Biochemist: The target is a CoA-binding protein from the Bacteroidota/Chlorobiota group.

Target sequence: MTTEDVLNNYKKIAVLGFSQNPVRPSNHITIYLQKVGYTVYGVNPGLAGREVDGIKCYGSLSEIKDEVDIVNVFRNARYLPEIIDEVLSLPYKPKVIWTQLEVVNADAKARAIAAGIDYVEDKCIYVEHKLNPNVKK

Starting nanobody, numbered sequentially like the target: DVQLQESGGGLVQAGGSLRLSCAASGSIDGIYVAGWWRQAPGKEREFVARITGGRITKLADSVKGRFTISIDSAENTLALQMNRLKPEDTAVYYCFALIGGLYWGQGTQVTVSS

Predicted structure:
């Protein structure tokens, strides 16, 4: 799927590495996604059970009671292997893993694709939503 | 609040070079990403190049090996060096920067004649 297909067709986004610090991209980008109509879930062990800027936070992806469409990864690429492990252990299959800038790992990408999960790599979800004319605003 | 202004566009013959600059009105220290998109007549806007705060670059396949993106923090500018220009590079080039918010420039026309 293209980035515009993902953004136009899916609504529920788990943000891995969500931060309460408003200067961090994982904070202000998540607030943008909520503002433009996505359902967002903040994932950060340190924020489990909290609500930050109207965003419900969870300690892990598996603690979210909804089935999420997009797993948006802000965490350092060194965590991608364990993130793929967690995604593959879910009782459902997310539609797409979307890694932010510099979050790249070829083996992690291949593992997700082999499991039938679409993969967007090394792209900023805010830039793609805002600047791509084919994304419905 | 950051304002961006592109310069350096113009008319150039195929095989030639241009250097685009994007001047920022505020500090670009702490950017998440900055870069360039372009829009050719009758075409959709497309990605050209970006550079991260960690100075990791990425270019579209169509310009890889020909274009170079850089940041000059002292001058508060983003630059796009365009070499071996082709007629298909003809477009309005827009710079952008994401630093707390997403900012666009007004665009600069690049026209490559055959």
């Amino acid at each position: 799927m293209t980035t515009e297909d993902v953004l136009n067709n899916y609504k529920k986004i788990a943000v891995l590495g969500f931060s309460q610090n408003p200067v961090r991209p994982s904070n202000h980008i998540t607030i943008y996604l909520q503002k433009v109509g996505y359902t967002v879930y903040g994932v950060n062990p340190g924020l489990a059970g909290r609500e930050v800027d109207g965003i419900k936070c969870y300690g892990s992806l598996s603690e979210i009671k909804d089935e999420v469409d997009i797993v948006n990864v802000f965490r350092n690429a060194r965590y991608l292997p364990e993130i793929i492990d967690e995604v593959l252990s879910l009782p459902y299959k997310p539609k797409v893993i979307w890694t932010q800038l510099e979050v790249v790992n070829a083996d992690a990408k291949a593992r997700a694709i082999a499991a039938g999960i679409d993969y967007v790599e090394d792209k900023c979800i805010y830039v793609e939503h805002k600047l791509n004319p084919n994304v419905k605003k | 609040d950051v304002q961006l202004q592109e310069s350096g566009g113009g008319l150039v013959q195929a095989g030639g070079s241009l250097r685009l600059s994007c001047a920022a009105s505020g500090s670009i220290d702490g950017i998440y990403v900055a870069g360039w998109w372009r829009q050719a007549p009758g075409k959709e806007r497309e990605f050209v190049a970006r550079i991260t705060g960690g100075r990791i670059t990425k270019l579209a396949d169509s310009v890889k090996g020909r274009f170079t993106i850089s940041i000059d923090s002292a001058e508060n500018t983003l630059a796009l060096q365009m070499n071996r220009l082709k007629p298909e590079d003809t477009a309005v080039y827009y710079c952008f920067a994401l630093i707390g918010g997403l900012y666009w420039g007004q665009g600069t026309q690049v026209t490559v004649s055959s």

Structural biologist: Every structure and outcome here is a computed prediction, and none is a laboratory measurement.

Biochemist: The first mutant is Y32F, in CDR1. What does the tyrosine touch?

Structural biologist: It rests against the target's Pro25, Ile29, Leu101 and Cys124 and hydrogen-bonds to Gln100. The mutation is predicted to impair binding severely, and no reliable complex emerges. Phenylalanine lacks only the hydroxyl, so that group probably anchors the ring.

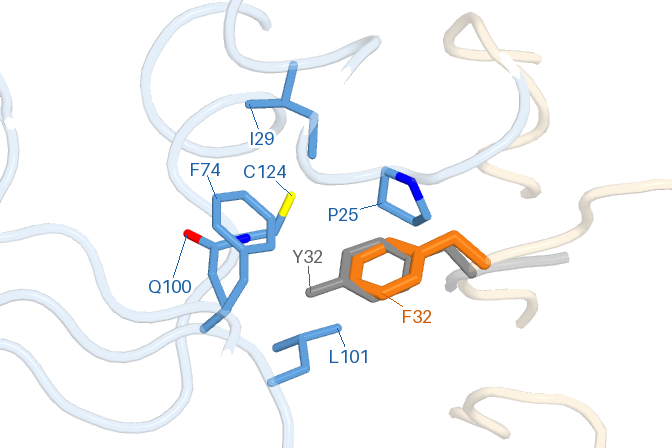
Y32F near target Pro25, Ile29, Gln100 and Leu101, with the old side chain gray, the new one orange and target residues blue. The close-ups each come from a single predicted structure, whose polar contacts are dashed; some don't hold up in repeat predictions, and the text doesn't count them.

Biochemist: What about L102A, in CDR3?

Structural biologist: The binder's Leu102 lies against Tyr126, Val127, Lys130 and Leu131 on a target helix. Shortening it is predicted to be harmless, though no gain, so leucine stays. Alanine reaches only Tyr126, but new contacts elsewhere, including a hydrogen bond from binder Tyr32 to the target's Leu101 backbone, may compensate.

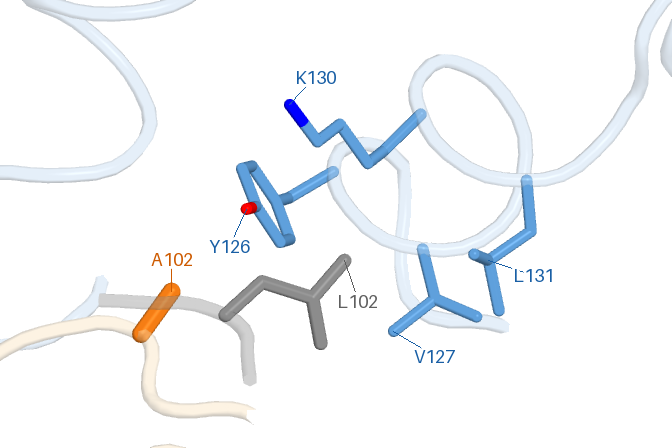
L102A beside target Tyr126, Val127, Lys130 and Leu131.

Biochemist: And Y32H?

Structural biologist: This replaces the tyrosine that bonds to the target's Gln100 amid largely nonpolar neighbours. The mutant is predicted to bind far more weakly, with no dependable placement. Histidine can form hydrogen bonds, but is presumably too short and polar to do both of tyrosine's jobs.

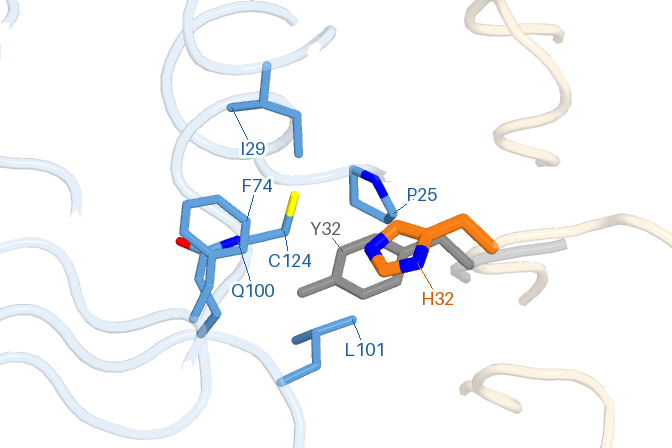
Y32H among target Pro25, Ile29, Gln100, Leu101 and Cys124.

Biochemist: What does I28L do in CDR1?

Structural biologist: The binder's Ile28 has no consistent contact with the target. The swap is predicted to improve binding, and it becomes the running best. Leucine makes no consistent contact either, so the interface doesn't explain the gain; an effect on loop shape is only a guess.

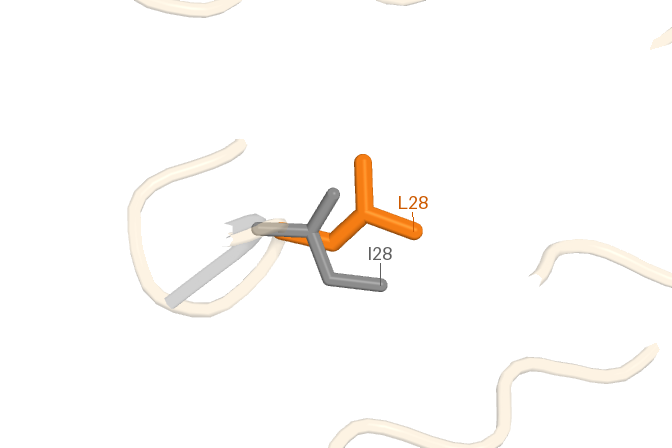
I28L, with no target residue near enough to draw.

Biochemist: Then T52H, in CDR2, with Leu28 carried along?

Structural biologist: Thr52 sits against the target's Leu101 and Glu102 and hydrogen-bonds to that glutamate. Histidine is predicted to be very harmful, leaving no credible bound arrangement. Its ring probably cannot fit where the small threonine supplies both packing and a hydroxyl.

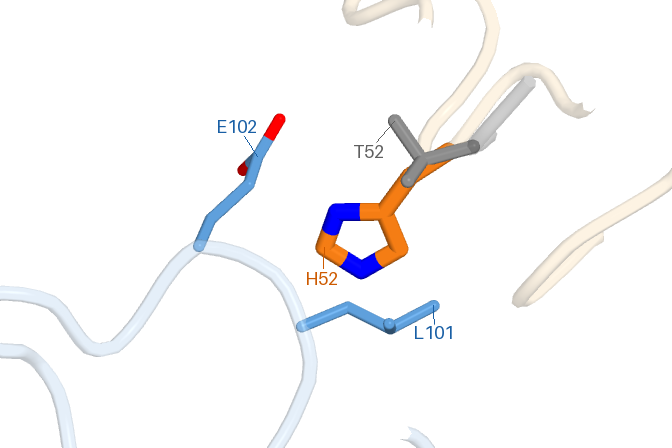
T52H next to target Leu101 and Glu102.

Biochemist: How does F96Y fare in CDR3?

Structural biologist: Phe96 covers the target's Val127 and Leu131. With tyrosine, the nanobody is predicted to bind more tightly, so this joins I28L in the running best. The ring keeps both contacts, while binder Tyr32 gains a hydrogen bond to the target's Leu101 backbone and binder Trp104 meets Lys130. The added hydroxyl has no evident target partner, so its benefit may be indirect.

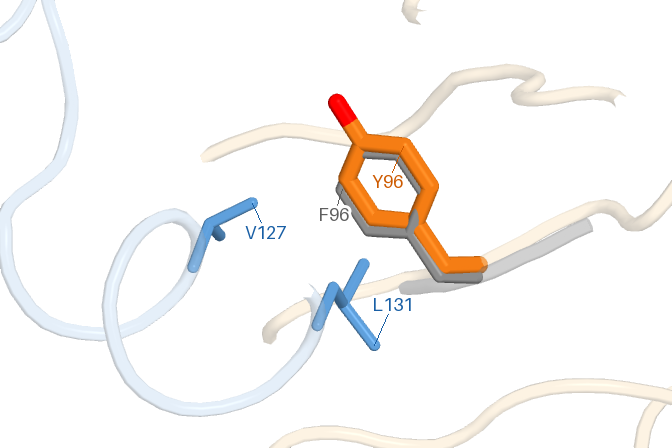
F96Y against target Val127 and Leu131.

Biochemist: Staying in CDR3, what about G100L?

Structural biologist: The binder's Gly100 only grazes the target's His28. Leucine is predicted to impair binding. It does lie against Val23 and His28, and nearby backbone hydrogen bonds appear, but binder Leu98 loses its hold on His28. The contacts don't clearly account for the setback, and more of them need not mean a better fit.

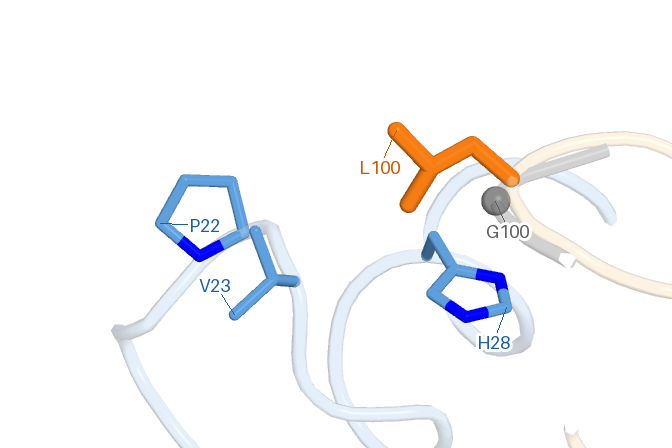
G100L near target Pro22, Val23 and His28.

Biochemist: And L102P?

Structural biologist: That removes the binder leucine spanning target Tyr126, Val127, Lys130 and Leu131. Binding is predicted to be much weaker. Proline touches only Tyr126, and binder residues Tyr32, Tyr96 and Leu98 each lose a contact. Since alanine is tolerated with equally little reach, the likely problem is proline's rigid backbone, which lacks an amide hydrogen and may distort CDR3.

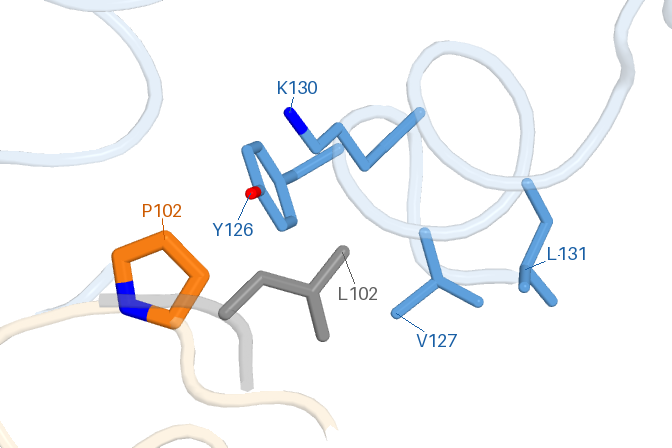
L102P beside target Tyr126, Val127, Lys130 and Leu131.

Biochemist: What happens with Y96T?

Structural biologist: Tyr96 lies over the target's Val127 and Leu131. Threonine is predicted to be harmful. It loses Val127 and scarcely reaches Leu131, which suggests that a hydroxyl is no substitute for a ring large enough to cover this hydrophobic patch.

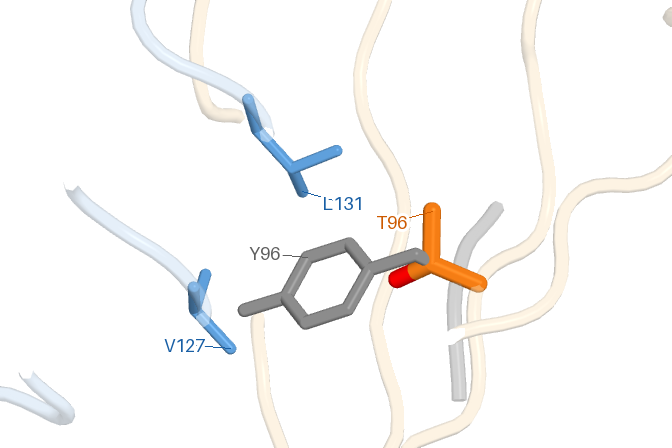
Y96T facing target Val127 and Leu131.

Biochemist: Y32W puts a larger ring into CDR1. What follows?

Structural biologist: In the running best, Tyr32 contacts target Pro25, Ile29, Leu101 and Cys124, and hydrogen-bonds to both Gln100 and the Leu101 backbone. Tryptophan is predicted to impair binding greatly. Only the Pro25 contact survives, and binder Leu98 slips off His28. Together with phenylalanine and histidine, this suggests a pocket matched to tyrosine's size and hydroxyl.

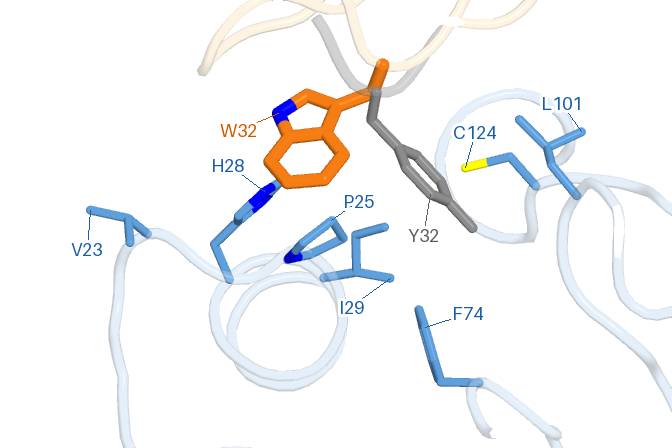
Y32W among target Pro25, His28, Ile29, Phe74, Leu101 and Cys124.

Biochemist: And its neighbour, with V33D?

Structural biologist: Val33 leans on the target's Leu101. The aspartate mutant is predicted to bind far more weakly. It still touches Leu101, but binder Leu102 and Trp104 lose contacts with the target helix. Pressing a charge against a leucine probably costs it water without offering a partner in return.

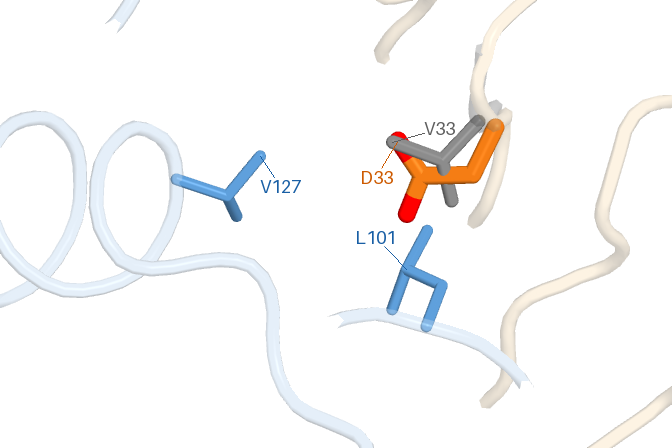
V33D near target Leu101 and Val127.

Biochemist: What about G100R?

Structural biologist: Binder Gly100, again, just brushes the target's His28. Arginine is predicted to leave binding about the same, so glycine stays. It reaches Pro22 and Val23 and hydrogen-bonds to the Pro22 backbone, while binder Leu98 trades His28 for Ile29. Perhaps that bond, which leucine's side chain cannot make, offsets the cost of replacing glycine.

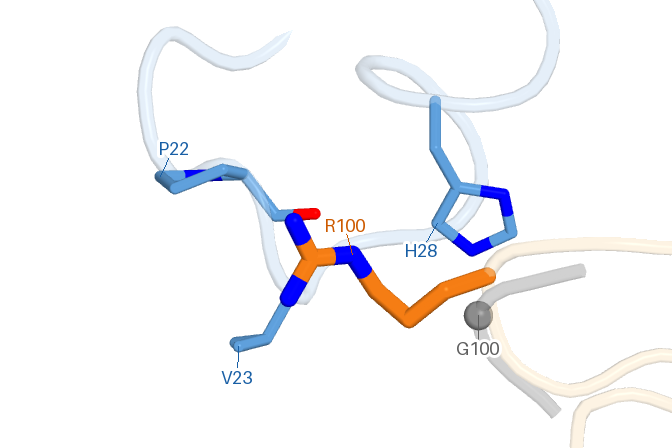
G100R near target Pro22, Val23 and His28.

Biochemist: Back in CDR2, how does K58T do?

Structural biologist: Lys58 forms a salt bridge with the target's Asp122. The mutation is predicted to impair binding. Threonine loses the bridge and only skims Glu102. Binder Arg50 picks up a salt bridge to Glu102, but that apparently doesn't make up for losing a long, positive side chain at Asp122.

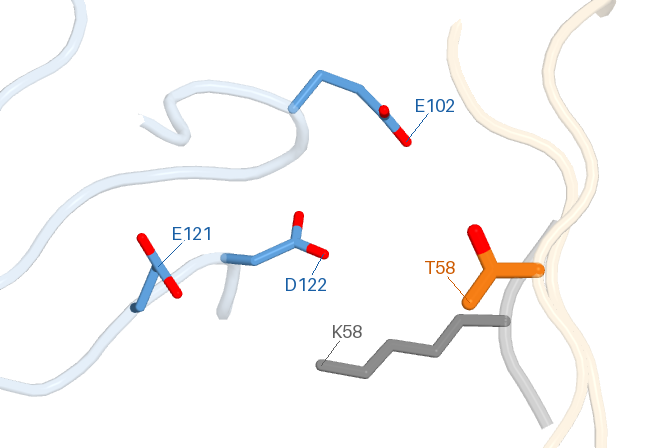
K58T near target Glu102, Glu121 and Asp122.

Biochemist: And R50F, in the same loop?

Structural biologist: Arg50 is the binder's other salt-bridge partner for target Asp122. Phenylalanine is predicted to be severely harmful, and no trustworthy complex results. The likely cause is swapping a complementary charge for a rigid, nonpolar ring beside a carboxylate.

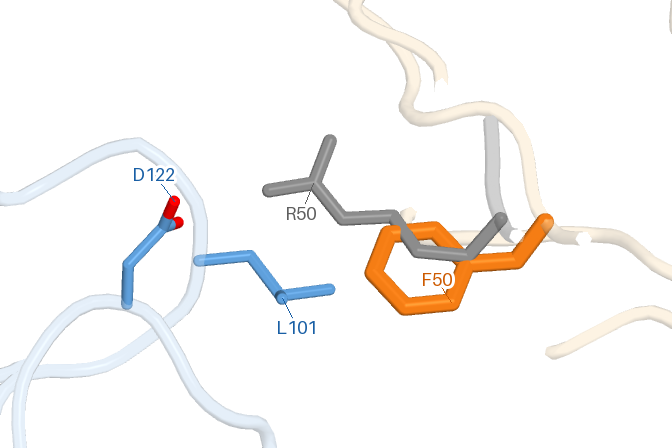
R50F near target Leu101 and Asp122.

Biochemist: What does G54N do, also in CDR2?

Structural biologist: Gly54 makes only glancing contact with the target's Glu102. Asparagine is predicted to be helpful and enters the running best. It nestles against Glu102 and hydrogen-bonds to it, plausibly because its amide offers the carboxylate another donor alongside binder Thr52. Elsewhere, binder Trp37 gains contact with Asn132, Leu98 with Ile29, and the Leu102 backbone bonds to Tyr126.

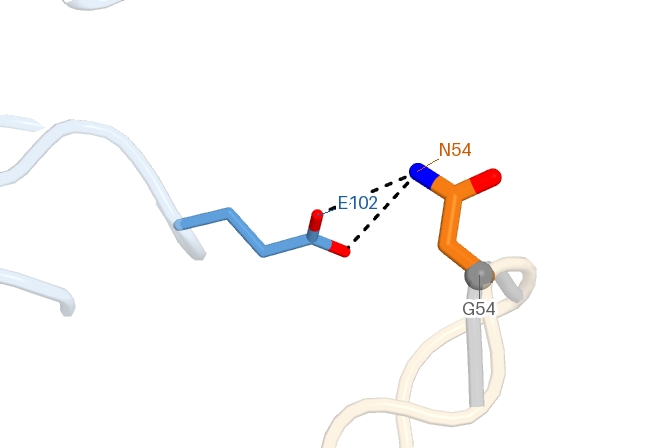
G54N beside target Glu102.

Biochemist: Which design is best overall?

Structural biologist: I28L/G54N/F96Y, which is predicted to bind far more tightly than the starting nanobody and has a confidently modelled interface.

Its sequence is: DVQLQESGGGLVQAGGSLRLSCAASGSLDGIYVAGWWRQAPGKEREFVARITGNRITKLADSVKGRFTISIDSAENTLALQMNRLKPEDTAVYYCYALIGGLYWGQGTQVTVSS

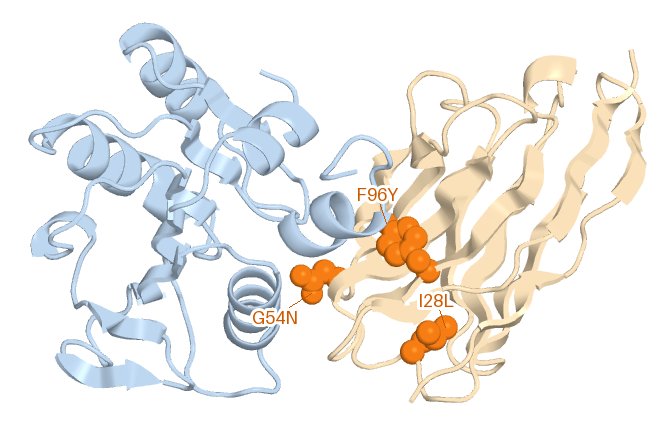
The final complex, with the target pale blue, the binder pale orange and the side chains that differ from the start as orange spheres.

Biochemist: So what does this target want from a binder?

Structural biologist: The predictions favor tyrosine at binder position 32, filling the pocket of target Pro25, Ile29, Leu101 and Cys124 while bonding to Gln100 and the Leu101 backbone. Beside it, they favor nonpolar valine at 33. Over target Val127 and Leu131 they prefer an aromatic ring at 96, with tyrosine the best of those tried. Binder Trp37, Leu98, Leu102 and Trp104 also meet that helix, though of these only Leu102 is varied, and it can shrink to alanine.

On the acidic side, they favor positive Arg50 and Lys58 facing target Asp122, and compact hydrogen-bond donors, Thr52 and Asn54, at target Glu102. Leucine at binder position 28 is preferred for reasons that remain unclear.

They argue against other rings at 32, a negative charge at 33, a bulky ring at 52, a small residue at 96, leucine at 100, proline at 102, and giving up either salt bridge to the target's Asp122.